# Reading a binding site one mutation at a time: a minibinder against a Lactobacillaceae deacetylase

The target is an enzyme annotated as a xylanase/chitin deacetylase, from Lactobacillaceae; the sequence shown may be one domain of it.

Target sequence: MAATQSGTNHIASANAYAYPASTVHVAMTGAKTSINHKVVFLTFDDGVNTSMSPRVLATLKQYGVHATFFIVGNTINSTTAPVLKQEYESGHGIAIHSFTHPYNFNAPGNSGGAIREYYQTLSAMRNVLGPKFDSKVWRYPGGHMSWRGLAASDANLSAEGITWMDWNAAVGDALGASGPKTAAAMLQYHAKTLVSFPQSNVEVVLIHDSVGKELSLQILPQIIDYYKQHGYQFGILS

The binder is a minibinder of 77 residues, built from helices joined by short loops.

Starting binder sequence: MSFEFTKEEIKEIKEIAKDYPEIQKELIDFLQALLKNNVTLFGVLYFLDDFFEKHNVDDPEIVEKLLELMKEIQEER

Folding the sequences together gives this model.
Amino acid sequence: MAATQSGTNHIASANAYAYPASTVHVAMTGAKTSINHKVVFLTFDDGVNTSMSPRVLATLKQYGVHATFFIVGNTINSTTAPVLKQEYESGHGIAIHSFTHPYNFNAPGNSGGAIREYYQTLSAMRNVLGPKFDSKVWRYPGGHMSWRGLAASDANLSAEGITWMDWNAAVGDALGASGPKTAAAMLQYHAKTLVSFPQSNVEVVLIHDSVGKELSLQILPQIIDYYKQHGYQFGILS
Amino acid sequence: MSFEFTKEEIKEIKEIAKDYPEIQKELIDFLQALLKNNVTLFGVLYFLDDFFEKHNVDDPEIVEKLLELMKEIQEER
């Protein structure tokens, strides 16, 4: 009797626009999948907070679209819990971006670091969203592309049915001194990323809603409008 | 594989960061951790920019020089 589907990372009405992360992971490389139309997944890393995350939510609501939030677990507390609830209840996907956002989890002999961080954050999420909440969507701190030697860590995640997710488009809002400094430069950066990865009908866009990401918020309407004008549907990762 | 920086490499890091003596020890420990944790050059850039943002340092030349040094060190190991 316990062989039924585990819980989900989104409300039931979001089933209409939710896509399995494992399918999106394949599709975003340009490989053929069951996704046979243009779909964009806006993804926001490093939340949740009370300054930027609510403002991103307001823009998404204004434009009638949904996104996926990759949450750093130690940002969840009594002050931010209402914002996390709002993200979930507004029909967005809730995904896991470690507990501490560590740069030191991948030392030799420590292949369990990612899975440990994953469960710490899942526990924090369940304390806010309820015991049936579940998310099988993970993004490594810095992304998978920031690390070598992840085969054992990936296997630990895969054994639990967890999909790691990078991106094939970005706005460039976490490149510090090396990144775009103006709204116009960010839009140009995003356009360049659309041709820098293998061509796909599926775009996964890296954005951040961490404190201080004012330029990302400023350009978000134009990013949304770009994908609408180019015939993309908006999905969430499940 | 775990590597400690050589005395020459530590001296080079200190010279690159000579204008920021108050963070040099923490910077060296941070870069050492990146090397030990198999971070790619993309990851070095990402985490190094995060490190300097947290210390209120906006100095693209230091980031570029440290990235090039880490590239050389990783290629030699």

Everything said here about structure and binding comes from computed models, not from laboratory measurement.

## The site and the starting contacts

The binder sits on a surface made mostly of target loops. One stretch runs from His101 to Pro108 and presents Tyr103. A second carries Met145, Ser146, Trp147 and Arg148, and a third runs from Ala174 to Ser178.

Helix 2 of the binder lays Phe30, Ala33 and Leu34 against Tyr103, and ends at Asn37, which hydrogen-bonds to the 105–107 backbone. The loop after it, residues 38 to 40, runs along Trp147 and Arg148. Helix 3 then adds Phe42, Tyr46, Phe47 and Asp49.

Each mutant below is compared with the reference, meaning the best design so far. A mutant replaces the reference only if it is predicted to bind better.

## The end of helix 2, its loop, and position 46

Would N37F together with Y46M compromise the hold of the binder on the target? Yes, severely, according to the prediction. In the reference, Asn37 hydrogen-bonds to the backbone of the target's Phe105, Asn106 and Ala107, while Tyr46 hydrogen-bonds to His101 and rests on Gly142. The model finds no reliable placement for the mutant. Phe and Met cannot replace those side-chain hydrogen bonds, a likely part of the problem, but the pair doesn't show which mutation costs more.

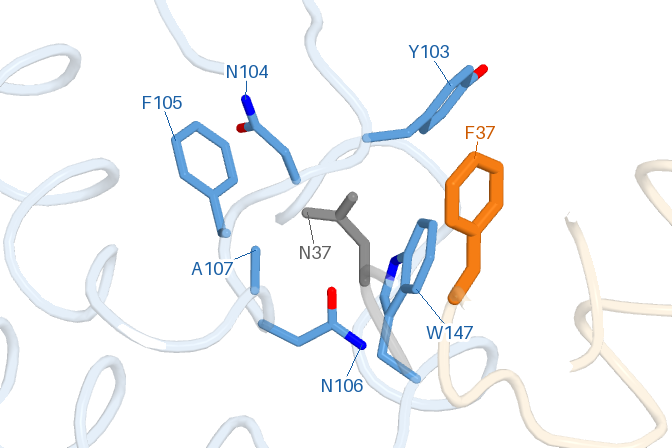
N37F beside target residues Asn104 to Ala107 and Trp147, with the old side chain in gray, the new one in orange and the target in blue. Here and below, any dashes link polar atoms that lie close in one sampled model; some don't hold up in repeat predictions, and the text doesn't count them.

Does A33R, in the middle of helix 2, hurt or help binding? It hurts, with a large predicted loss. Ala33 is a small residue resting on the target's Tyr103. Arg33 finds no lasting partner, and its neighbors Phe30 and Leu34 lose Tyr103 too. Asp49 and Asp58 pick up new polar contacts with Ser178 and Lys181, but these don't make up for it. The likely reason is size: a long, charged side chain is hard to fit where a methyl group sat.

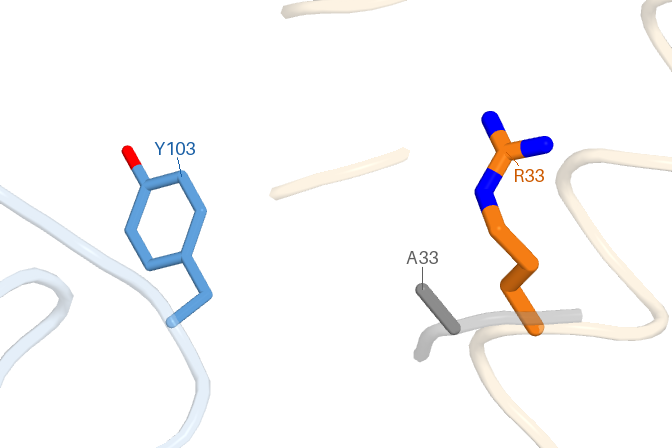
A33R facing the target's Tyr103.

It may be a bother to ask, but is N38L, paired with L45V, a favorable change for binding? No, it is predicted to be strongly unfavorable. Asn38, in the loop after helix 2, packs against the target's Arg148 and shares a backbone-to-backbone hydrogen bond with it. Leu45, in helix 3, only grazes Ser178. The mutant has no dependable modelled position, so its new contacts can't be read. Leu38 gives up a polar side chain next to a charged one, which may matter, though L45V could contribute.

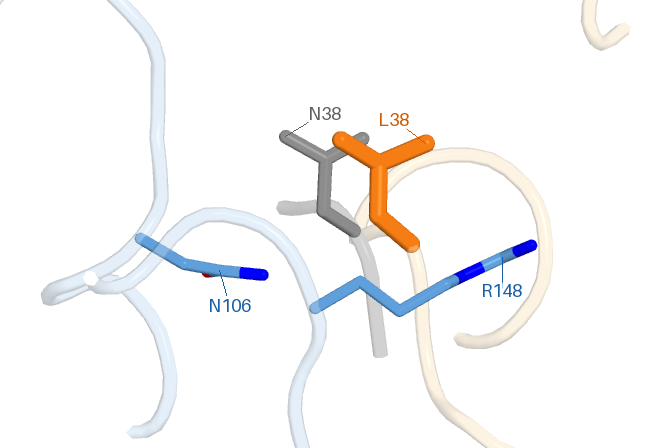
N38L near the target's Asn106 and Arg148.

Can Y46I, made along with K11E, be regarded as beneficial for engaging the target? No, it is predicted to be inconsequential. Position 11, in helix 1, touches nothing on the target before or after. Ile46 loses the hydrogen bond to His101 and the packing on Gly142, keeping only faint contact with Ala174 and Leu175. Phe47 next door gains contact with Ser146, which may compensate in part. Tyr46's contacts, then, seem less essential than they look, at least when Ile takes their place.

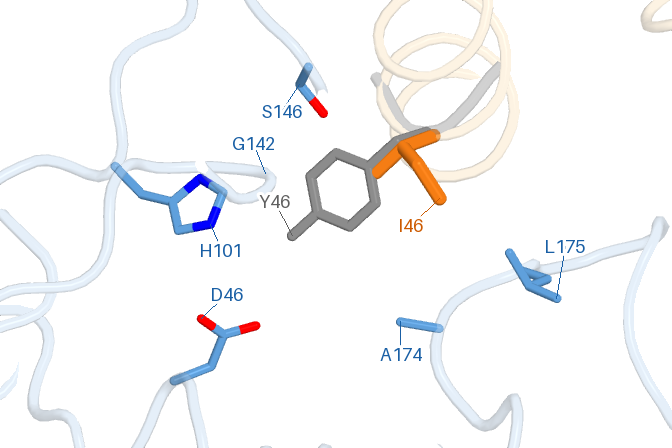
Y46I among target residues His101, Gly142, Ser146, Ala174 and Leu175.

## Trp147 and the face of helix 3

How would V39W change the interaction? It would weaken it greatly, the model suggests. Val39 sits in the loop between helices 2 and 3 and packs against the target's Trp147. With Trp39 in its place, the binder no longer settles into a trustworthy pose. This mutation is alone, so the loss belongs to it. Bulk is the plausible cause: the loop already lies close to a large target side chain, and a second indole needs room that Val doesn't.

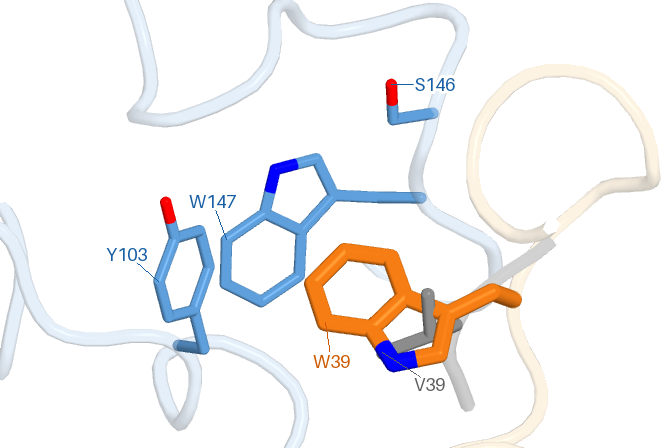
V39W beside the target's Tyr103, Ser146 and Trp147.

Would Y46E, combined with L45F, compromise the binder's hold? Very likely, with a large predicted drop. Glu46 loses the hydrogen bond to His101 and merely brushes Gly142 and Ser146. Phe45 packs on Ser178 more firmly than Leu did, and Asp49 gains hydrogen bonds to the backbone of Gly176 and Ala177. Yet Phe30, Ala33 and Leu34 all come away from Tyr103. A negative charge may suit position 46 poorly, though L45F shares the suspicion.

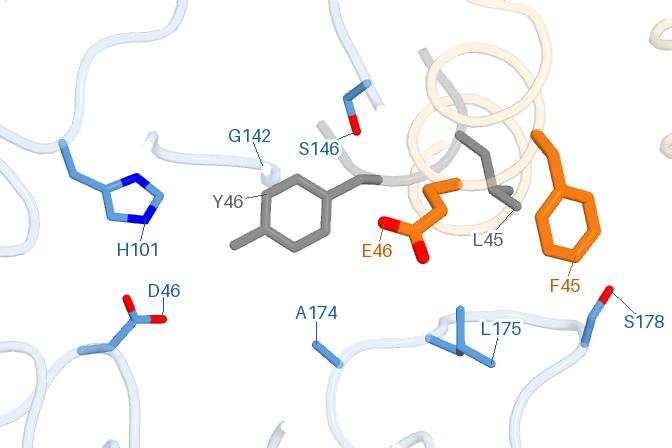
Y46E and L45F near target residues His101, Gly142, Ser146 and Ser178.

Does Y46K, with Q74F alongside, hurt or help? It hurts, again by a wide predicted margin. Lys46 still packs on Gly142 but has lost His101. Residue 74, in helix 4, hardly reaches Arg148 either way. As in the previous mutant, Asp49 gains contacts around Ala177 and Ser178 while helix 2 lets go of Tyr103. With either sign of charge at position 46 the prediction is poor, which hints that charge itself is unwelcome there, although both mutants carry a second mutation.

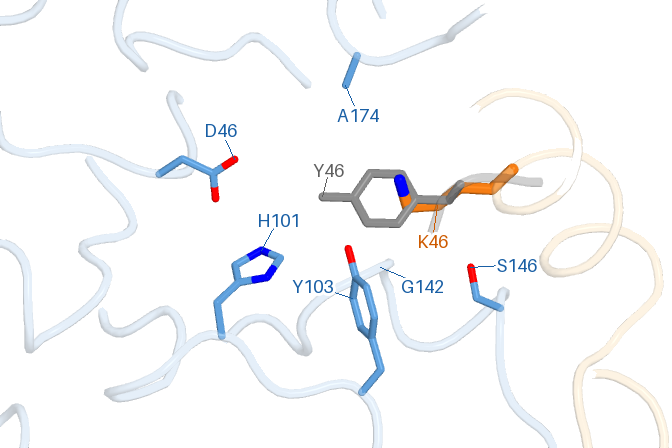
Y46K near the target's His101, Tyr103, Gly142 and Ser146.

Sorry to press the point, but is F42W with D49R a favorable change? No, it is expected to be markedly unfavorable. Phe42, near the start of helix 3, packs on the target's Met145, Ser146 and Trp167. Asp49, further along, rests on Leu175 and Gly176. Neither new residue has a confidently modelled position. Trp is larger than Phe, and Arg is longer than Asp with the opposite charge, so either could disrupt a close fit; the pair can't say which does.

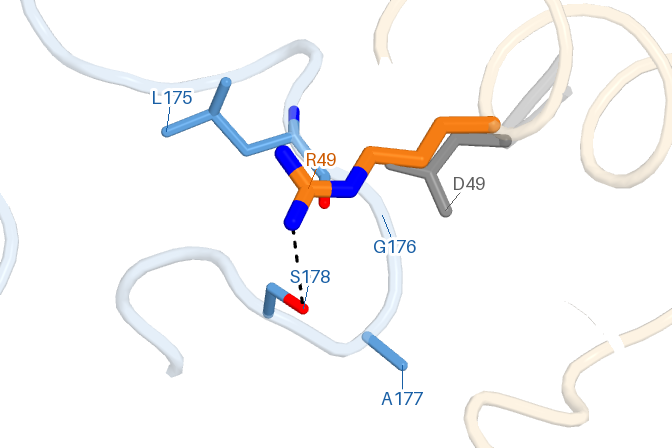
D49R facing target residues Leu175 to Ser178.

## Helix 2 and its loop, revisited

Can N37L plus F42L be called beneficial for engagement? No, it is predicted to be strongly detrimental. Asn37 offers polar contacts to the 105–107 backbone, and Phe42 offers an aromatic ring to Met145 and Trp167. Leu provides neither, and the modelled complex loses its definition. That fits the earlier result with Phe at 37, another side chain unable to hydrogen-bond, but here too the blame is shared between two positions.

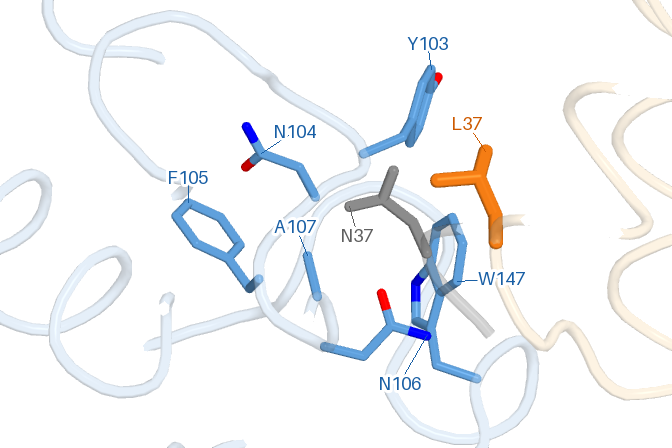
N37L beside target residues Tyr103 to Ala107 and Trp147.

How would F30V, together with L45S, change the interaction? It would weaken it substantially, by prediction. Phe30 is the first of the helix 2 residues to lie on Tyr103, while Leu45 has only slight contact with Ser178. No reliable pose emerges for the mutant. Val is smaller than Phe and has no ring, so it probably covers less of Tyr103. L45S also removes a hydrophobic side chain, and its share of the loss is unknown.

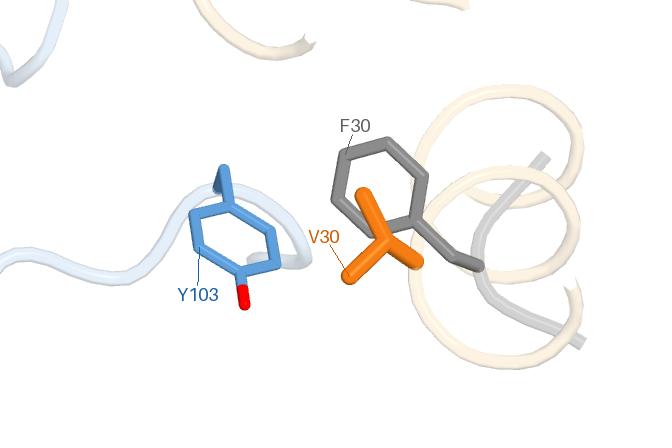
F30V facing the target's Tyr103.

Would N38S, made with Q74M, compromise binding? Yes, heavily, in the computed ranking. Ser38 keeps the backbone-to-backbone hydrogen bond with Arg148 but loses the packing against it, as might be expected of a shorter side chain. Met74 barely meets Arg148, just as Gln74 did. Asp49 gains several hydrogen bonds to the 176–178 backbone, yet Phe30, Ala33 and Leu34 leave Tyr103. The local contacts don't explain why a change at 38 or 74 should be felt so far away.

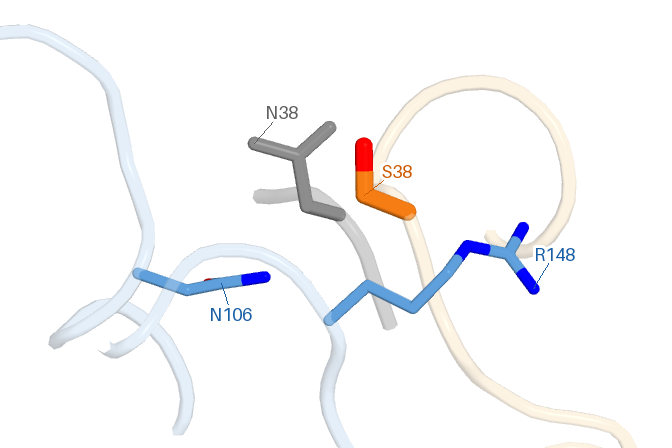
N38S near the target's Asn106 and Arg148.

Does N37S, on its own, hurt or help? Neither; predicted binding is about the same. Ser37 loses the side-chain hydrogen bonds to the backbone of Phe105, Asn106 and Ala107, along with the packing on Asn104 and Ala107. It keeps its own backbone hydrogen bond to Asn106, still packs there, and adds contact with Trp147. Asn38 also gains a hydrogen bond to Arg148. A small polar residue seems to be acceptable at this spot, even with fewer contacts than Asn.

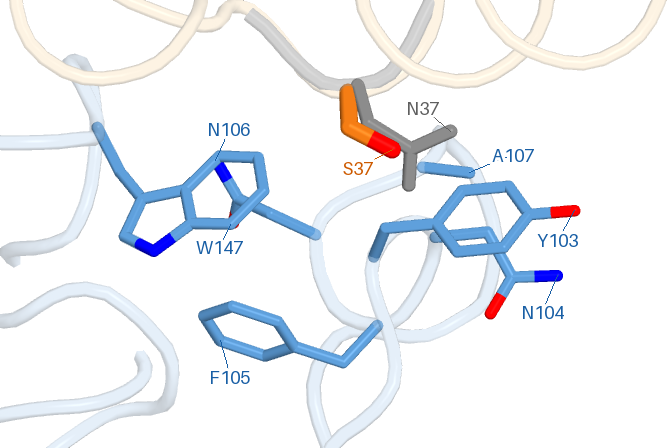
N37S beside target residues Asn104 to Ala107 and Trp147.

## The greasy sides of helices 2 and 3

If one more question is allowed, is L34T with Y46A favorable for binding? No, it is predicted to be very unfavorable. Leu34 packs on Tyr103 from helix 2, and Tyr46 reaches His101 and Gly142 from helix 3. The new side chains are respectively more polar and much smaller, and the model can't place them with confidence. Lost hydrophobic cover on Tyr103 is one likely contributor. Since Ile46 was tolerated, the loss of Tyr46 alone need not be fatal, but Ala is far smaller than Ile.

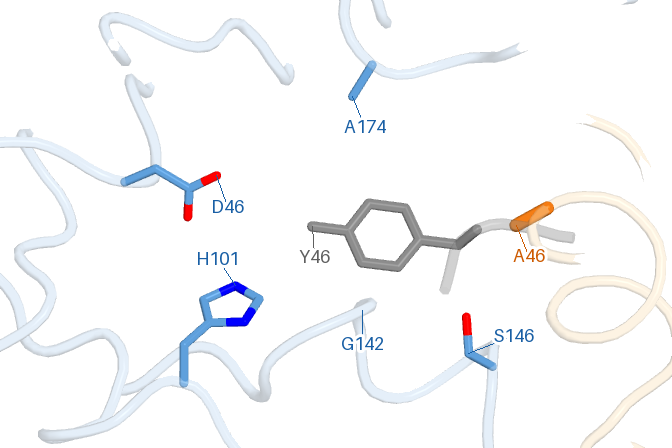
Y46A near the target's His101, Gly142, Ser146 and Ala174.

Can N38W, joined by F42V, be regarded as beneficial? No, it is expected to be highly detrimental. Trp38 replaces a compact polar residue next to Arg148, and Val42 replaces the ring that packs on Met145, Ser146 and Trp167. The resulting pose is too uncertain to interpret. Val fills less space than Phe, so a poorer fit at 42 is a fair guess, but the bulk of Trp38 could be just as much to blame.

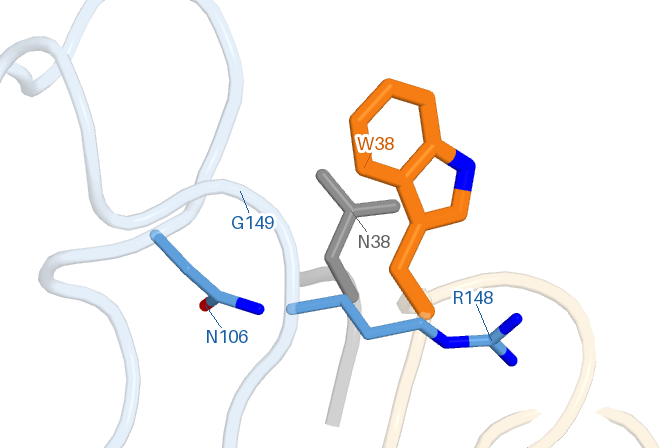
N38W near target residues Asn106, Arg148 and Gly149.

How would F47V, a single mutation in helix 3, change the interaction? It would weaken it considerably, the prediction says. Phe47 packs between two aromatic residues of the target, Tyr103 and Trp147. With Val there, the complex has no dependable modelled pose. Nothing else is changed, so the loss can be put down to position 47. The smaller, non-aromatic side chain probably can't fill the space beside both partners.

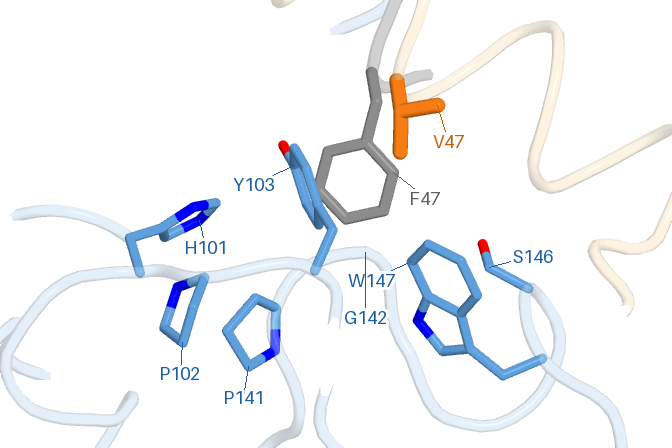
F47V among target residues Tyr103, Pro141, Gly142 and Trp147.

## The 174–178 loop and Tyr103

Would D49N, made with D50E, compromise the hold on the target? Unlikely; the hold is predicted to tighten clearly. Asn49 keeps Asp49's packing on Leu175 and Gly176, and adds hydrogen bonds to the backbone of Leu175 and Ala177 and to Ser178. Glu50 just grazes His101, where Asp50 touched nothing, and Tyr46 gains packing on Ala174. A neutral, polar amide probably suits this loop, though D50E may also contribute. Both mutations are carried forward into the new reference.

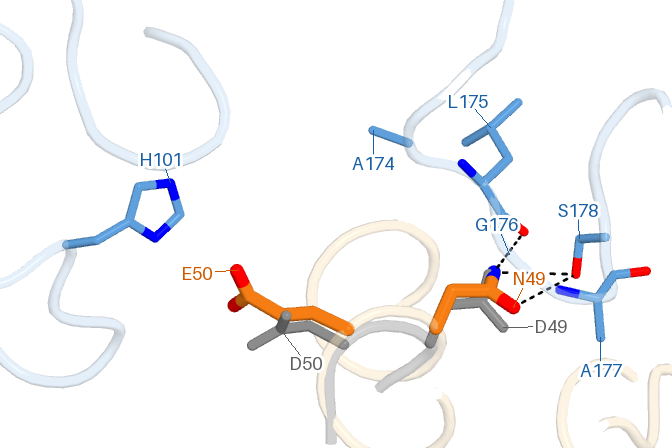
D49N and D50E near target residues His101 and Ala174 to Ser178.

Does A33T, added to that new reference, hurt or help? It helps, with another clear predicted gain. Thr33 still packs on Tyr103 and now reaches Asn104 as well. Around it, Asn37 gains contact with Trp147 and Phe47 with Ser146, while Tyr46 trades His101 for a hydrogen bond to His208. Thr is only a little larger than Ala, which probably lets it add contact without the crowding suspected for Arg. A33T joins the reference.

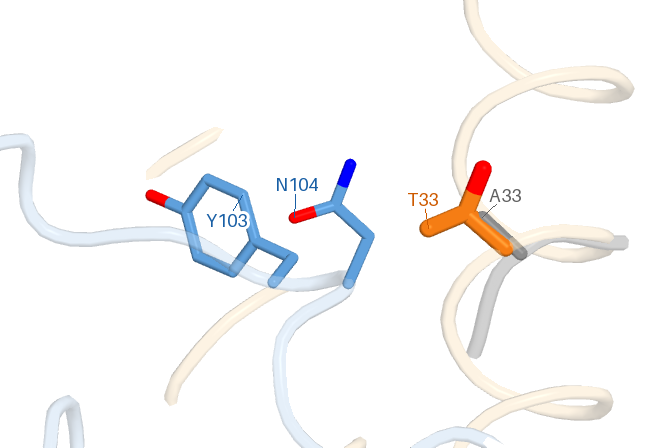
A33T facing the target's Tyr103 and Asn104.

## The best design as a whole

The overall best is this last mutant, which carries A33T, D49N and D50E. It is predicted to bind far better than the starting design, and its modelled interface is confident.

Final binder sequence: MSFEFTKEEIKEIKEIAKDYPEIQKELIDFLQTLLKNNVTLFGVLYFLNEFFEKHNVDDPEIVEKLLELMKEIQEER

Besides the contacts already described, Glu50 hydrogen-bonds to Tyr103, although it lies near the like charge of the target's Asp46. At the edge, Glu53 pairs with Lys213 and Asp58 with Lys181, and Phe3 packs on Pro108.

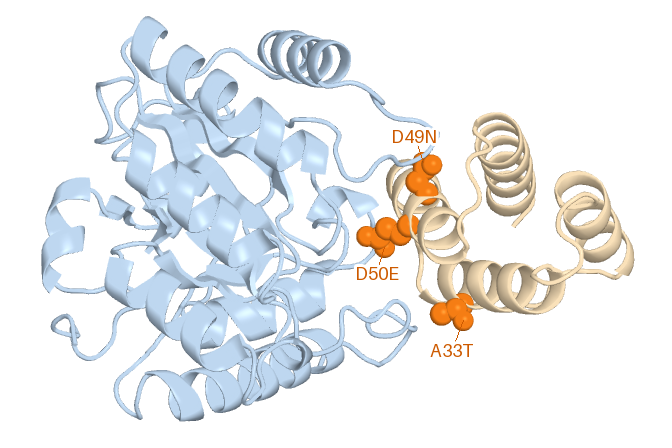
The whole final complex, with the target in pale blue, the binder in pale orange and the side chains that differ from the start as orange spheres.

## What this target wants from a binder

The predictions favor a hydrophobic cover over Tyr103 and Trp147. Phe47 has the clearest support, since F47V fails alone. Phe30, Leu34 and Phe42 appear to matter in the same way, but their replacements were tested only in pairs. Position 33 favors a small side chain: Thr is better than Ala, and Arg is much worse.

Where helix 2 ends, position 37 favors a small polar residue. Asn and Ser come out equal, while Phe and Leu appear only in losing pairs. Position 38 is best left as Asn beside Arg148, as Leu, Ser and Trp all sit in poor mutants, each with a companion mutation. Position 39 favors Val over the much bulkier Trp.

Position 46 is more forgiving than its contacts suggest. Ile matches Tyr there, whereas Glu, Lys, Met and Ala all occur in losing pairs, so a charge is best avoided, with some doubt. At position 49, facing the 174–178 loop, the predictions lean toward Asn, while Arg appears only in a failing pair. Extra hydrogen bonds to that loop are not enough by themselves: several mutants gain them and still rank far lower once helix 2 loses Tyr103.